The nanobody covered a surface made mostly of loops and short strands near the C-terminal end of its target, with the edge of a helix to one side. The target was 5-formyltetrahydrofolate cyclo-ligase from Oscillospiraceae, or possibly one domain of it. Every structure and every effect on binding reported here was a computational prediction, not measured in an experiment.

The target sequence was: MSSRELTGQQKKALRTEMMHLRREMPFAVRAAADHAIADAVLASPEYAAAKQVFAYVSMPHEVGTRELLARMLADGKTVGLPVCEMQTHTMLFYRLDSMTELVSGAYRIPVPPVSPERLLHPAADTLMLVPMLAFDGDGYRLGAGGGYYDRYLAANRVQTIGICYAACRQAQLPHDEYDRTLTCCVTEQKREDFYGRSE

The starting nanobody, which served as the first lead, was: QVQLVESGGGLVQAEGSLRLSCLVSGDTFSNYNMGWYRQAPGKQREFVARINYFGSTDYADSVRGRFTISKDNSKKTLYLQMGSLQPEDTAVYYCRLNANYIYWGQGTQVTVSS

Predicted complex (target, then binder):
Amino acid sequence: MSSRELTGQQKKALRTEMMHLRREMPFAVRAAADHAIADAVLASPEYAAAKQVFAYVSMPHEVGTRELLARMLADGKTVGLPVCEMQTHTMLFYRLDSMTELVSGAYRIPVPPVSPERLLHPAADTLMLVPMLAFDGDGYRLGAGGGYYDRYLAANRVQTIGICYAACRQAQLPHDEYDRTLTCCVTEQKREDFYGRSE
Amino acid sequence: QVQLVESGGGLVQAEGSLRLSCLVSGDTFSNYNMGWYRQAPGKQREFVARINYFGSTDYADSVRGRFTISKDNSKKTLYLQMGSLQPEDTAVYYCRLNANYIYWGQGTQVTVSS
């Protein structure tokens, strides 16, 4: 079994563990955490500097974003949501003008209306909110396994804030040369900046 | 493709000063968290100083008050101003960058004689 196959198996096992942990969180605890994370994102200097925010519509296992999205739209930010191409593992971001515009996309994932006029490109004033199932102190993250954010970050320079529950922090995540790092994250407990570790 | 090139090391007498530079070459310089690390002979590499995207700094206790980290975004350069140098500061100093990928420089030797 190759080193890459072993890393993939470790990531798969950890995703299962993180999904279980999230299922066991009481609803009230998750709701409070989601609200606290939204407050922390909105209070961040990255958000204050951004005119454009690339976010996501949360799946049930992710940190909830519907409150956060509504608040960013109310603040007048340009909000982009990802539409993924499964065959190529690529993401493009499309403008959301209102929460009522969300329609059913692939695999019942809510998406904004897709049209060339709504296509957004990353810019110096773009902030990307990155969902994480887990993360470590070096800034590596565990995502859903499609590699969409790692591919995007390899091709685009954009300011990021990772979003995760505090309980999902790990001592060290498995990674390879294709995994990208984030520069900071927010949990319901604190903000953390990532510089990498000694050694 | 990002590369880090450290410079400014050398031999200096105790209580002297040096200024290290780390030039970041490649694509655009922005949104980077950076730091200085060092490795003395026979020891593990250790944290010295770090600076985040917004300019917030932190230092190892052994250098706090003697070393100052700074950056110049227009020159794509990270600096470490080292004062009151002691023989214990002798090490190879490395620049490290988190720009959505972890990069290291080649290192620059600092030698402090008594």

Residues were numbered sequentially along each chain, not by an antibody scheme.

The first design carried R96W in CDR3 and ranked far worse than the start. The arginine had rested against target G196 and R197 and hydrogen-bonded to the R197 backbone. With tryptophan, the nanobody could not be placed reliably, perhaps because a rigid ring could not reproduce the reach of arginine's flexible, polar tip.

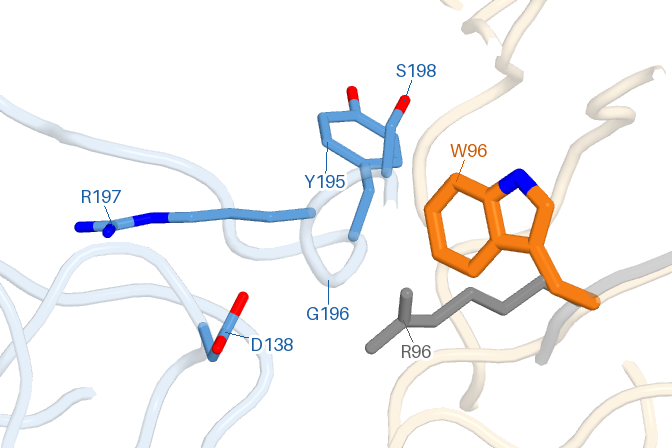
R96W is overlaid on the earlier pose, with the old side chain gray, the new one orange, and target D138 and Y195 to S198 blue. In every panel, a dashed line is a polar contact in that particular model; the text counts only contacts that most of the models share.

Y53I, in CDR2, was also strongly disfavored by the calculation. The tyrosine had lain against target Q159, whereas the mutant had no dependable binding geometry. A short, branched side chain was probably a poor substitute for a flat ring and hydroxyl beside that amide.

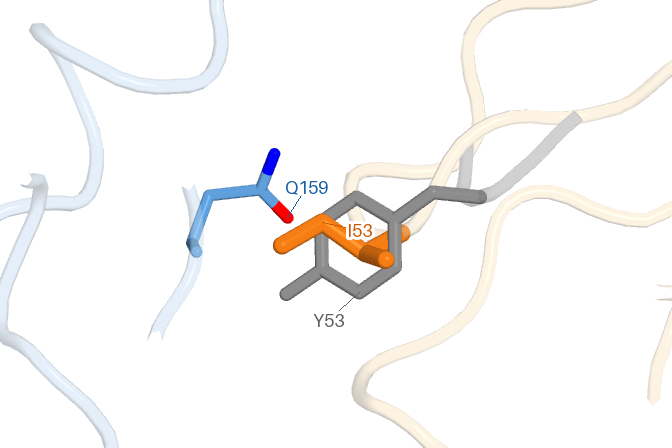
Y53I is shown beside target Q159.

Combining Y32N and N33H in CDR1 with S56K in CDR2 weakened the modelled interaction. Binder N33 had hydrogen-bonded to the backbone of target T183 and F194 and leaned on Y195, while binder Y32 had no consistent contact and S56 only grazed Y195. The mutant's placement was uncertain. Loss of the asparagine was the likeliest cause, although the mutations were not separated.

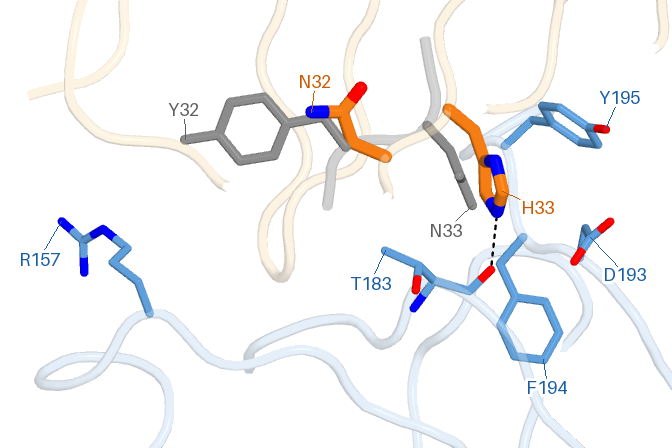
N33H and Y32N are shown with target R157, T183 and D193 to Y195.

A design with F29W in CDR1, F54Y in CDR2 and I102L in CDR3 ranked better than the start. Binder F29 had made no lasting contact, but the larger tryptophan reached target R157, V158 and Q159. Binder Y54 kept the ring against target helix residues P45 and E46 and added a hydrogen bond to the E46 backbone, which phenylalanine's side chain could not make. Binder L102 retained the contact with target T181 and also met D138, Y140 and G196, suggesting that leucine's branching fitted better. Any of these could have contributed, and all three were carried forward in the current lead.

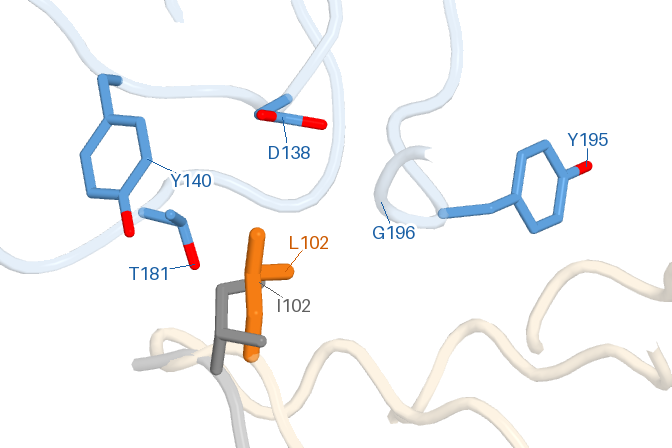
I102L is shown among target D138, Y140, T181, Y195 and G196.

On this background, the CDR2 mutation R50I was expected to give a much weaker binder. The arginine had lain against target Y195, and no credible complex emerged without it. A long cationic side chain can pair well with an aromatic ring, which the shorter isoleucine may have been unable to reach.

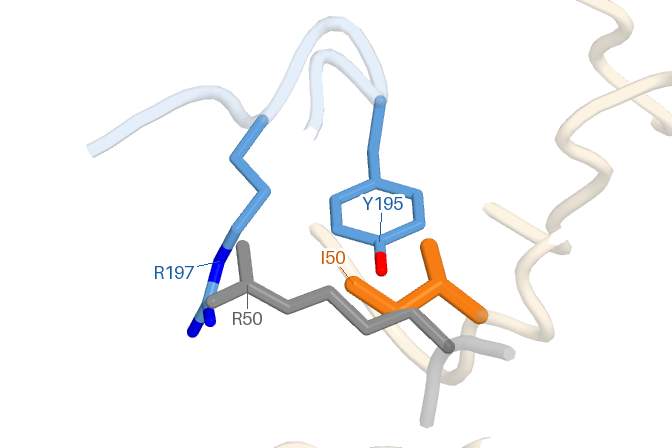
R50I is shown with target Y195 and R197.

Changing CDR3 with R96G, N98M and N100D made the modelled interaction far weaker. Binder R96 had contacted target G196 and R197. Binder N98 had hydrogen-bonded to target T181 and the backbone of L182 and F194, and binder N100 to the T181 backbone. No reliable arrangement remained, plausibly because none of the replacements offered a side-chain hydrogen-bond donor.

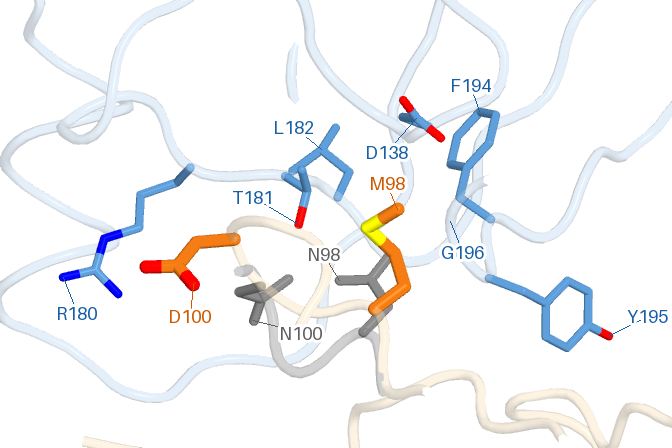
N98M and N100D are overlaid on the earlier pose near target D138, R180 to L182 and F194 to G196.

M34W, in CDR1, ranked far worse than the current lead. The methionine had only brushed target Y195, so its contacts did not explain why the mutant lacked a trustworthy pose. This position usually points into the nanobody core, where tryptophan might have displaced the neighboring loops.

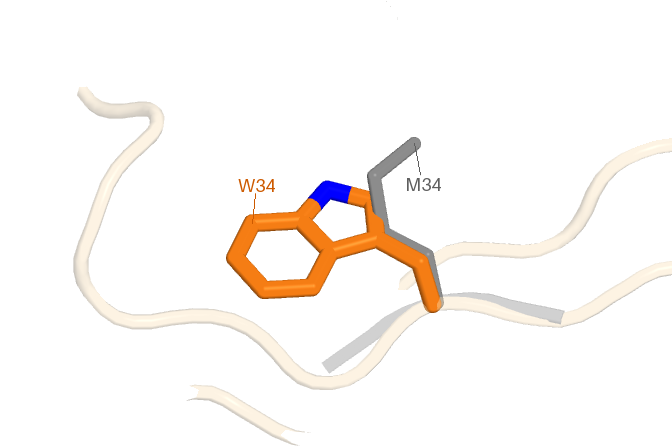
M34W is overlaid on the earlier pose, with no target residue near enough to draw.

At the adjacent position, N33T was strongly disfavored by the calculation. The asparagine had bridged the backbone of target T183 and F194, and the threonine mutant could not be positioned with confidence. Threonine is polar too, but shorter and branched. Together with the earlier histidine-containing design, this suggested that the site needed the particular geometry of the amide.

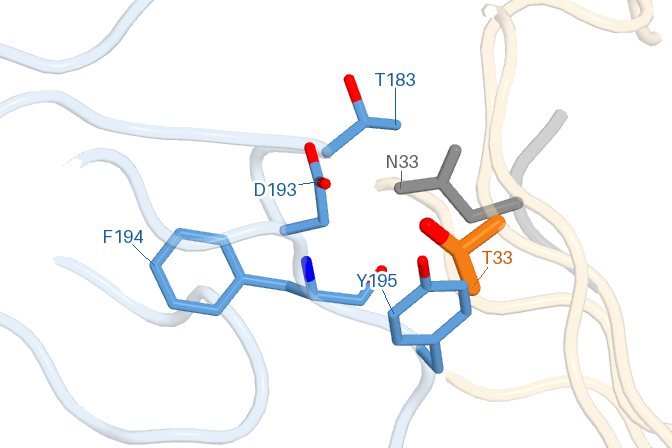
N33T is overlaid on the earlier pose beside target T183 and D193 to Y195.

N100L, in CDR3, was expected to be a far weaker binder. The asparagine had hydrogen-bonded to the backbone of target T181 through both its main chain and its side chain. The mutant had no well-defined placement. Leucine is similar in size but nonpolar, so loss of the side-chain bond may have loosened the loop.

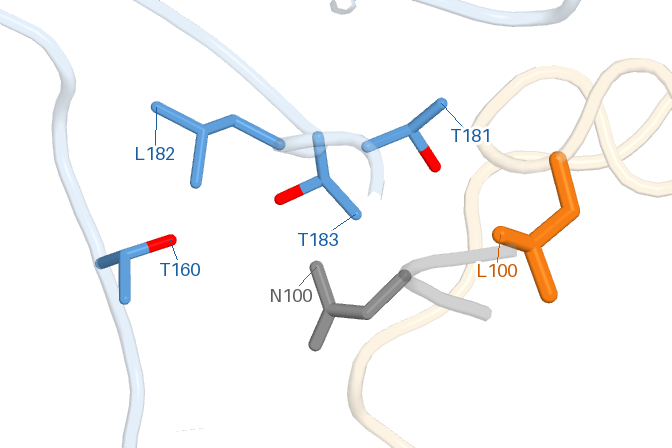
N100L is overlaid on the earlier pose near target T160 and T181 to T183.

A design joining I51N in CDR2 with N98L and N100L in CDR3 likewise ranked far worse. Binder I51 had scarcely met target Y195, whereas the asparagines had between them bonded to target T181, L182 and F194. The complex was again poorly defined. Removing those amides was a plausible cause, though a polar residue at the usually buried position 51 could also have hurt.

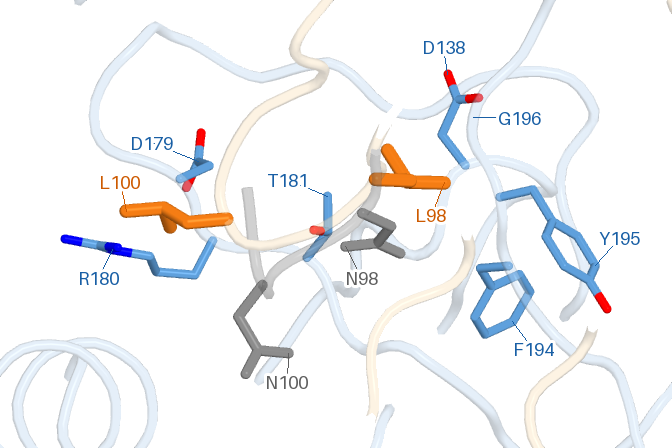
N100L and N98L are overlaid on the earlier pose with target D138, D179 to T181 and F194 to G196.

With R50K and Y53G in CDR2 and L102Y in CDR3, the modelled interaction became much weaker. In the current lead, binder R50 touched target Y195, binder Y53 hydrogen-bonded to target E46 and Q159, and binder L102 nestled among target D138, Y140, T181 and G196. No convincing pose survived. Lysine lacked arginine's flat tip, glycine removed a side chain and tyrosine added bulk, but their individual costs were unknown.

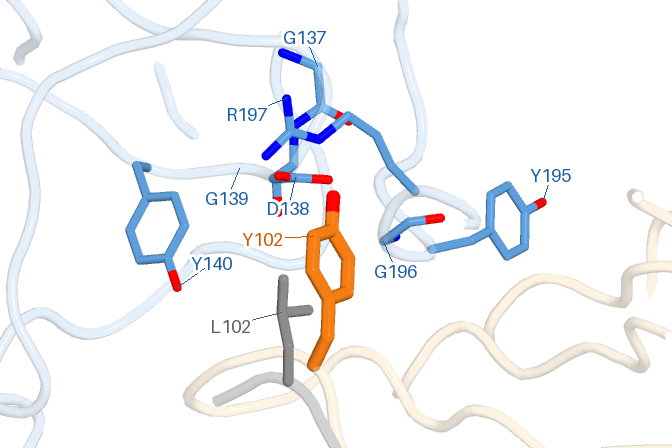
L102Y is overlaid on the earlier pose near target G137 to Y140 and Y195 to R197.

Y101R, in CDR3, was strongly favored by the calculation and became the current lead. Like the tyrosine, the arginine hydrogen-bonded to the backbone of target E177 while its own backbone bonded to T181. Its packing shifted from target E177 to R180, bringing like charges together. The acidic E177 and D179 in that target loop may have more than offset the repulsion, but no salt bridge appeared, and the contacts alone did not explain so large a gain.

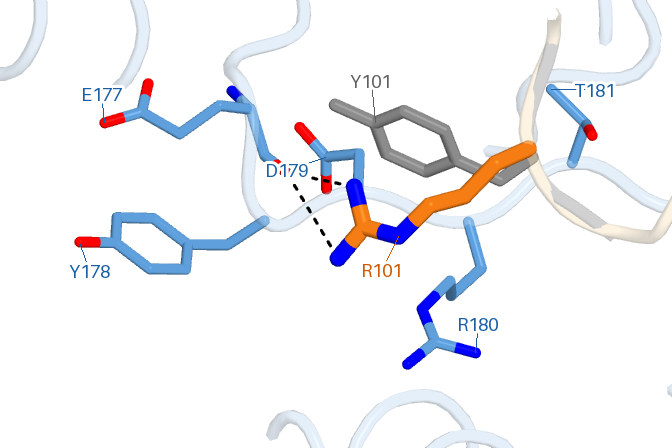
Y101R is shown beside target E177 to T181.

N31D in CDR1, together with Y53G and Y54T in CDR2, ranked far worse than this new lead. The nanobody adopted a different pose. Binder position 31 lost its hydrogen bond to target Q159 and only skimmed G196, while positions 53 and 54 lost their hold on target P45, E46 and Q159. The tyrosines may have braced the nanobody against the helix, although their role could not be separated from that of N31D.

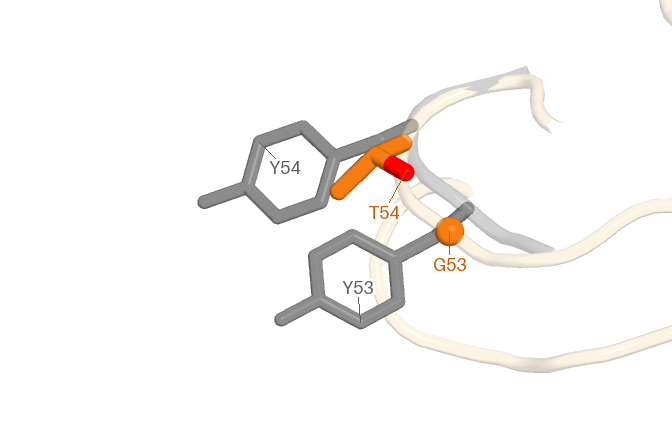
Y54T and Y53G are shown with the old binder overlaid on the new pose and no target residue near enough to draw.

T28I, in CDR1, strengthened the modelled interaction and was kept in the current lead. The threonine had only grazed target R157, and the isoleucine made no persistent contact, so the benefit was presumably indirect. Elsewhere, binder N98 gained packing against target T183 and F194, binder N31 bonded to target Q159 through its backbone instead of its side chain, and binder R101 stopped packing against target R180. A small resettling of the loops might have accounted for the gain.

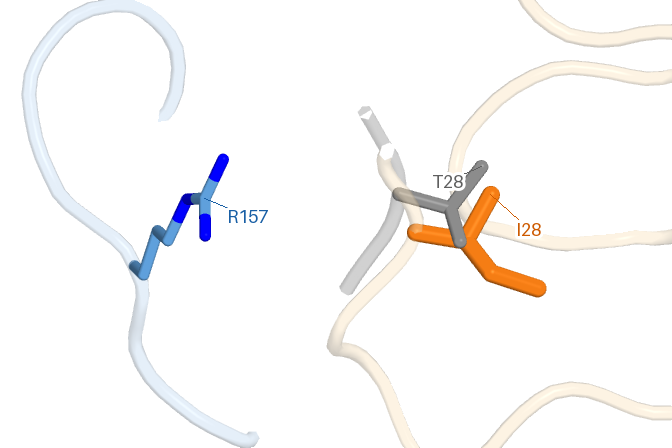
T28I is shown with target R157.

N100L, repeated on the lead that now included Y101R and T28I, ranked worse. This time the complex stayed defined, and binder framework residue R45 gained a contact with target S198. The leucine kept the backbone-to-backbone bond with target T181 but lost the asparagine's other hydrogen bonds to it. The penalty was milder than before, yet both backgrounds pointed to a role for the amide.

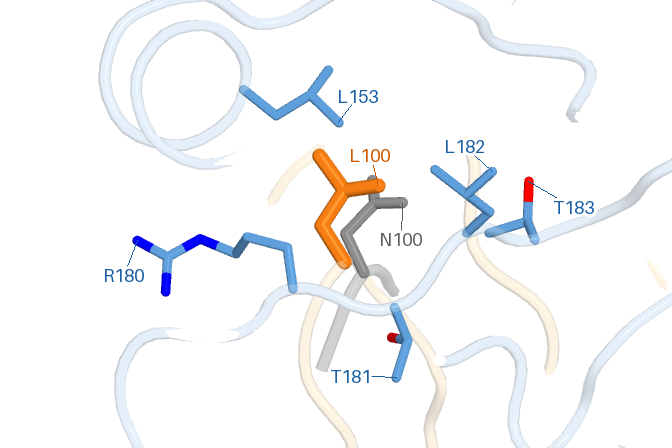
N100L is shown with target L153 and R180 to T183.

The best design overall carried T28I, F29W, F54Y, Y101R and I102L. It ranked far better than the start, and its interface was predicted with confidence.

Its sequence was: QVQLVESGGGLVQAEGSLRLSCLVSGDIWSNYNMGWYRQAPGKQREFVARINYYGSTDYADSVRGRFTISKDNSKKTLYLQMGSLQPEDTAVYYCRLNANRLYWGQGTQVTVSS

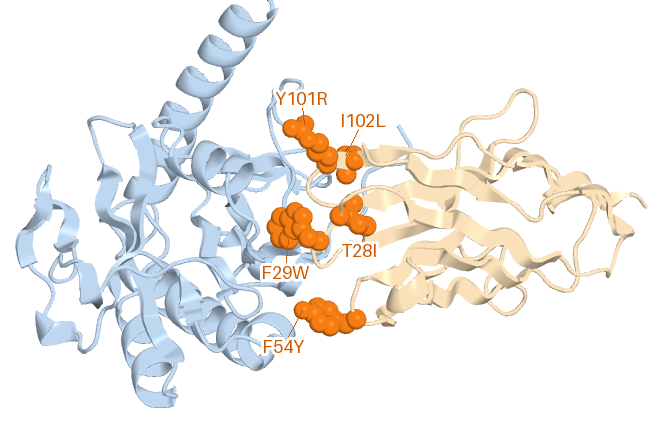
The final complex is shown with the target pale blue, the binder pale orange and the side chains that differ from the start as orange spheres.

Against this target, the predictions favored a binder that hydrogen-bonded to exposed backbone. Asparagines at binder positions 33, 98 and 100 served target T181 to T183 and F194. Arginines suited position 50 against target Y195, position 96 beside G196 and R197, and position 101 at the E177 loop, where the largest gain from a single mutation arose. Binder D27, Y37 and N52 made polar contacts with target R157, G196 and D193, respectively, but were never varied.

Around this center, the predictions favored tyrosine at binder position 53, isoleucine at 28 and, as a group, W29, Y54 and L102. They disfavored replacing the central asparagines, even with polar threonine at 33, exchanging R50 or R96 for hydrophobic residues, stripping the aromatic rings from CDR2, and putting bulky tryptophan at position 34.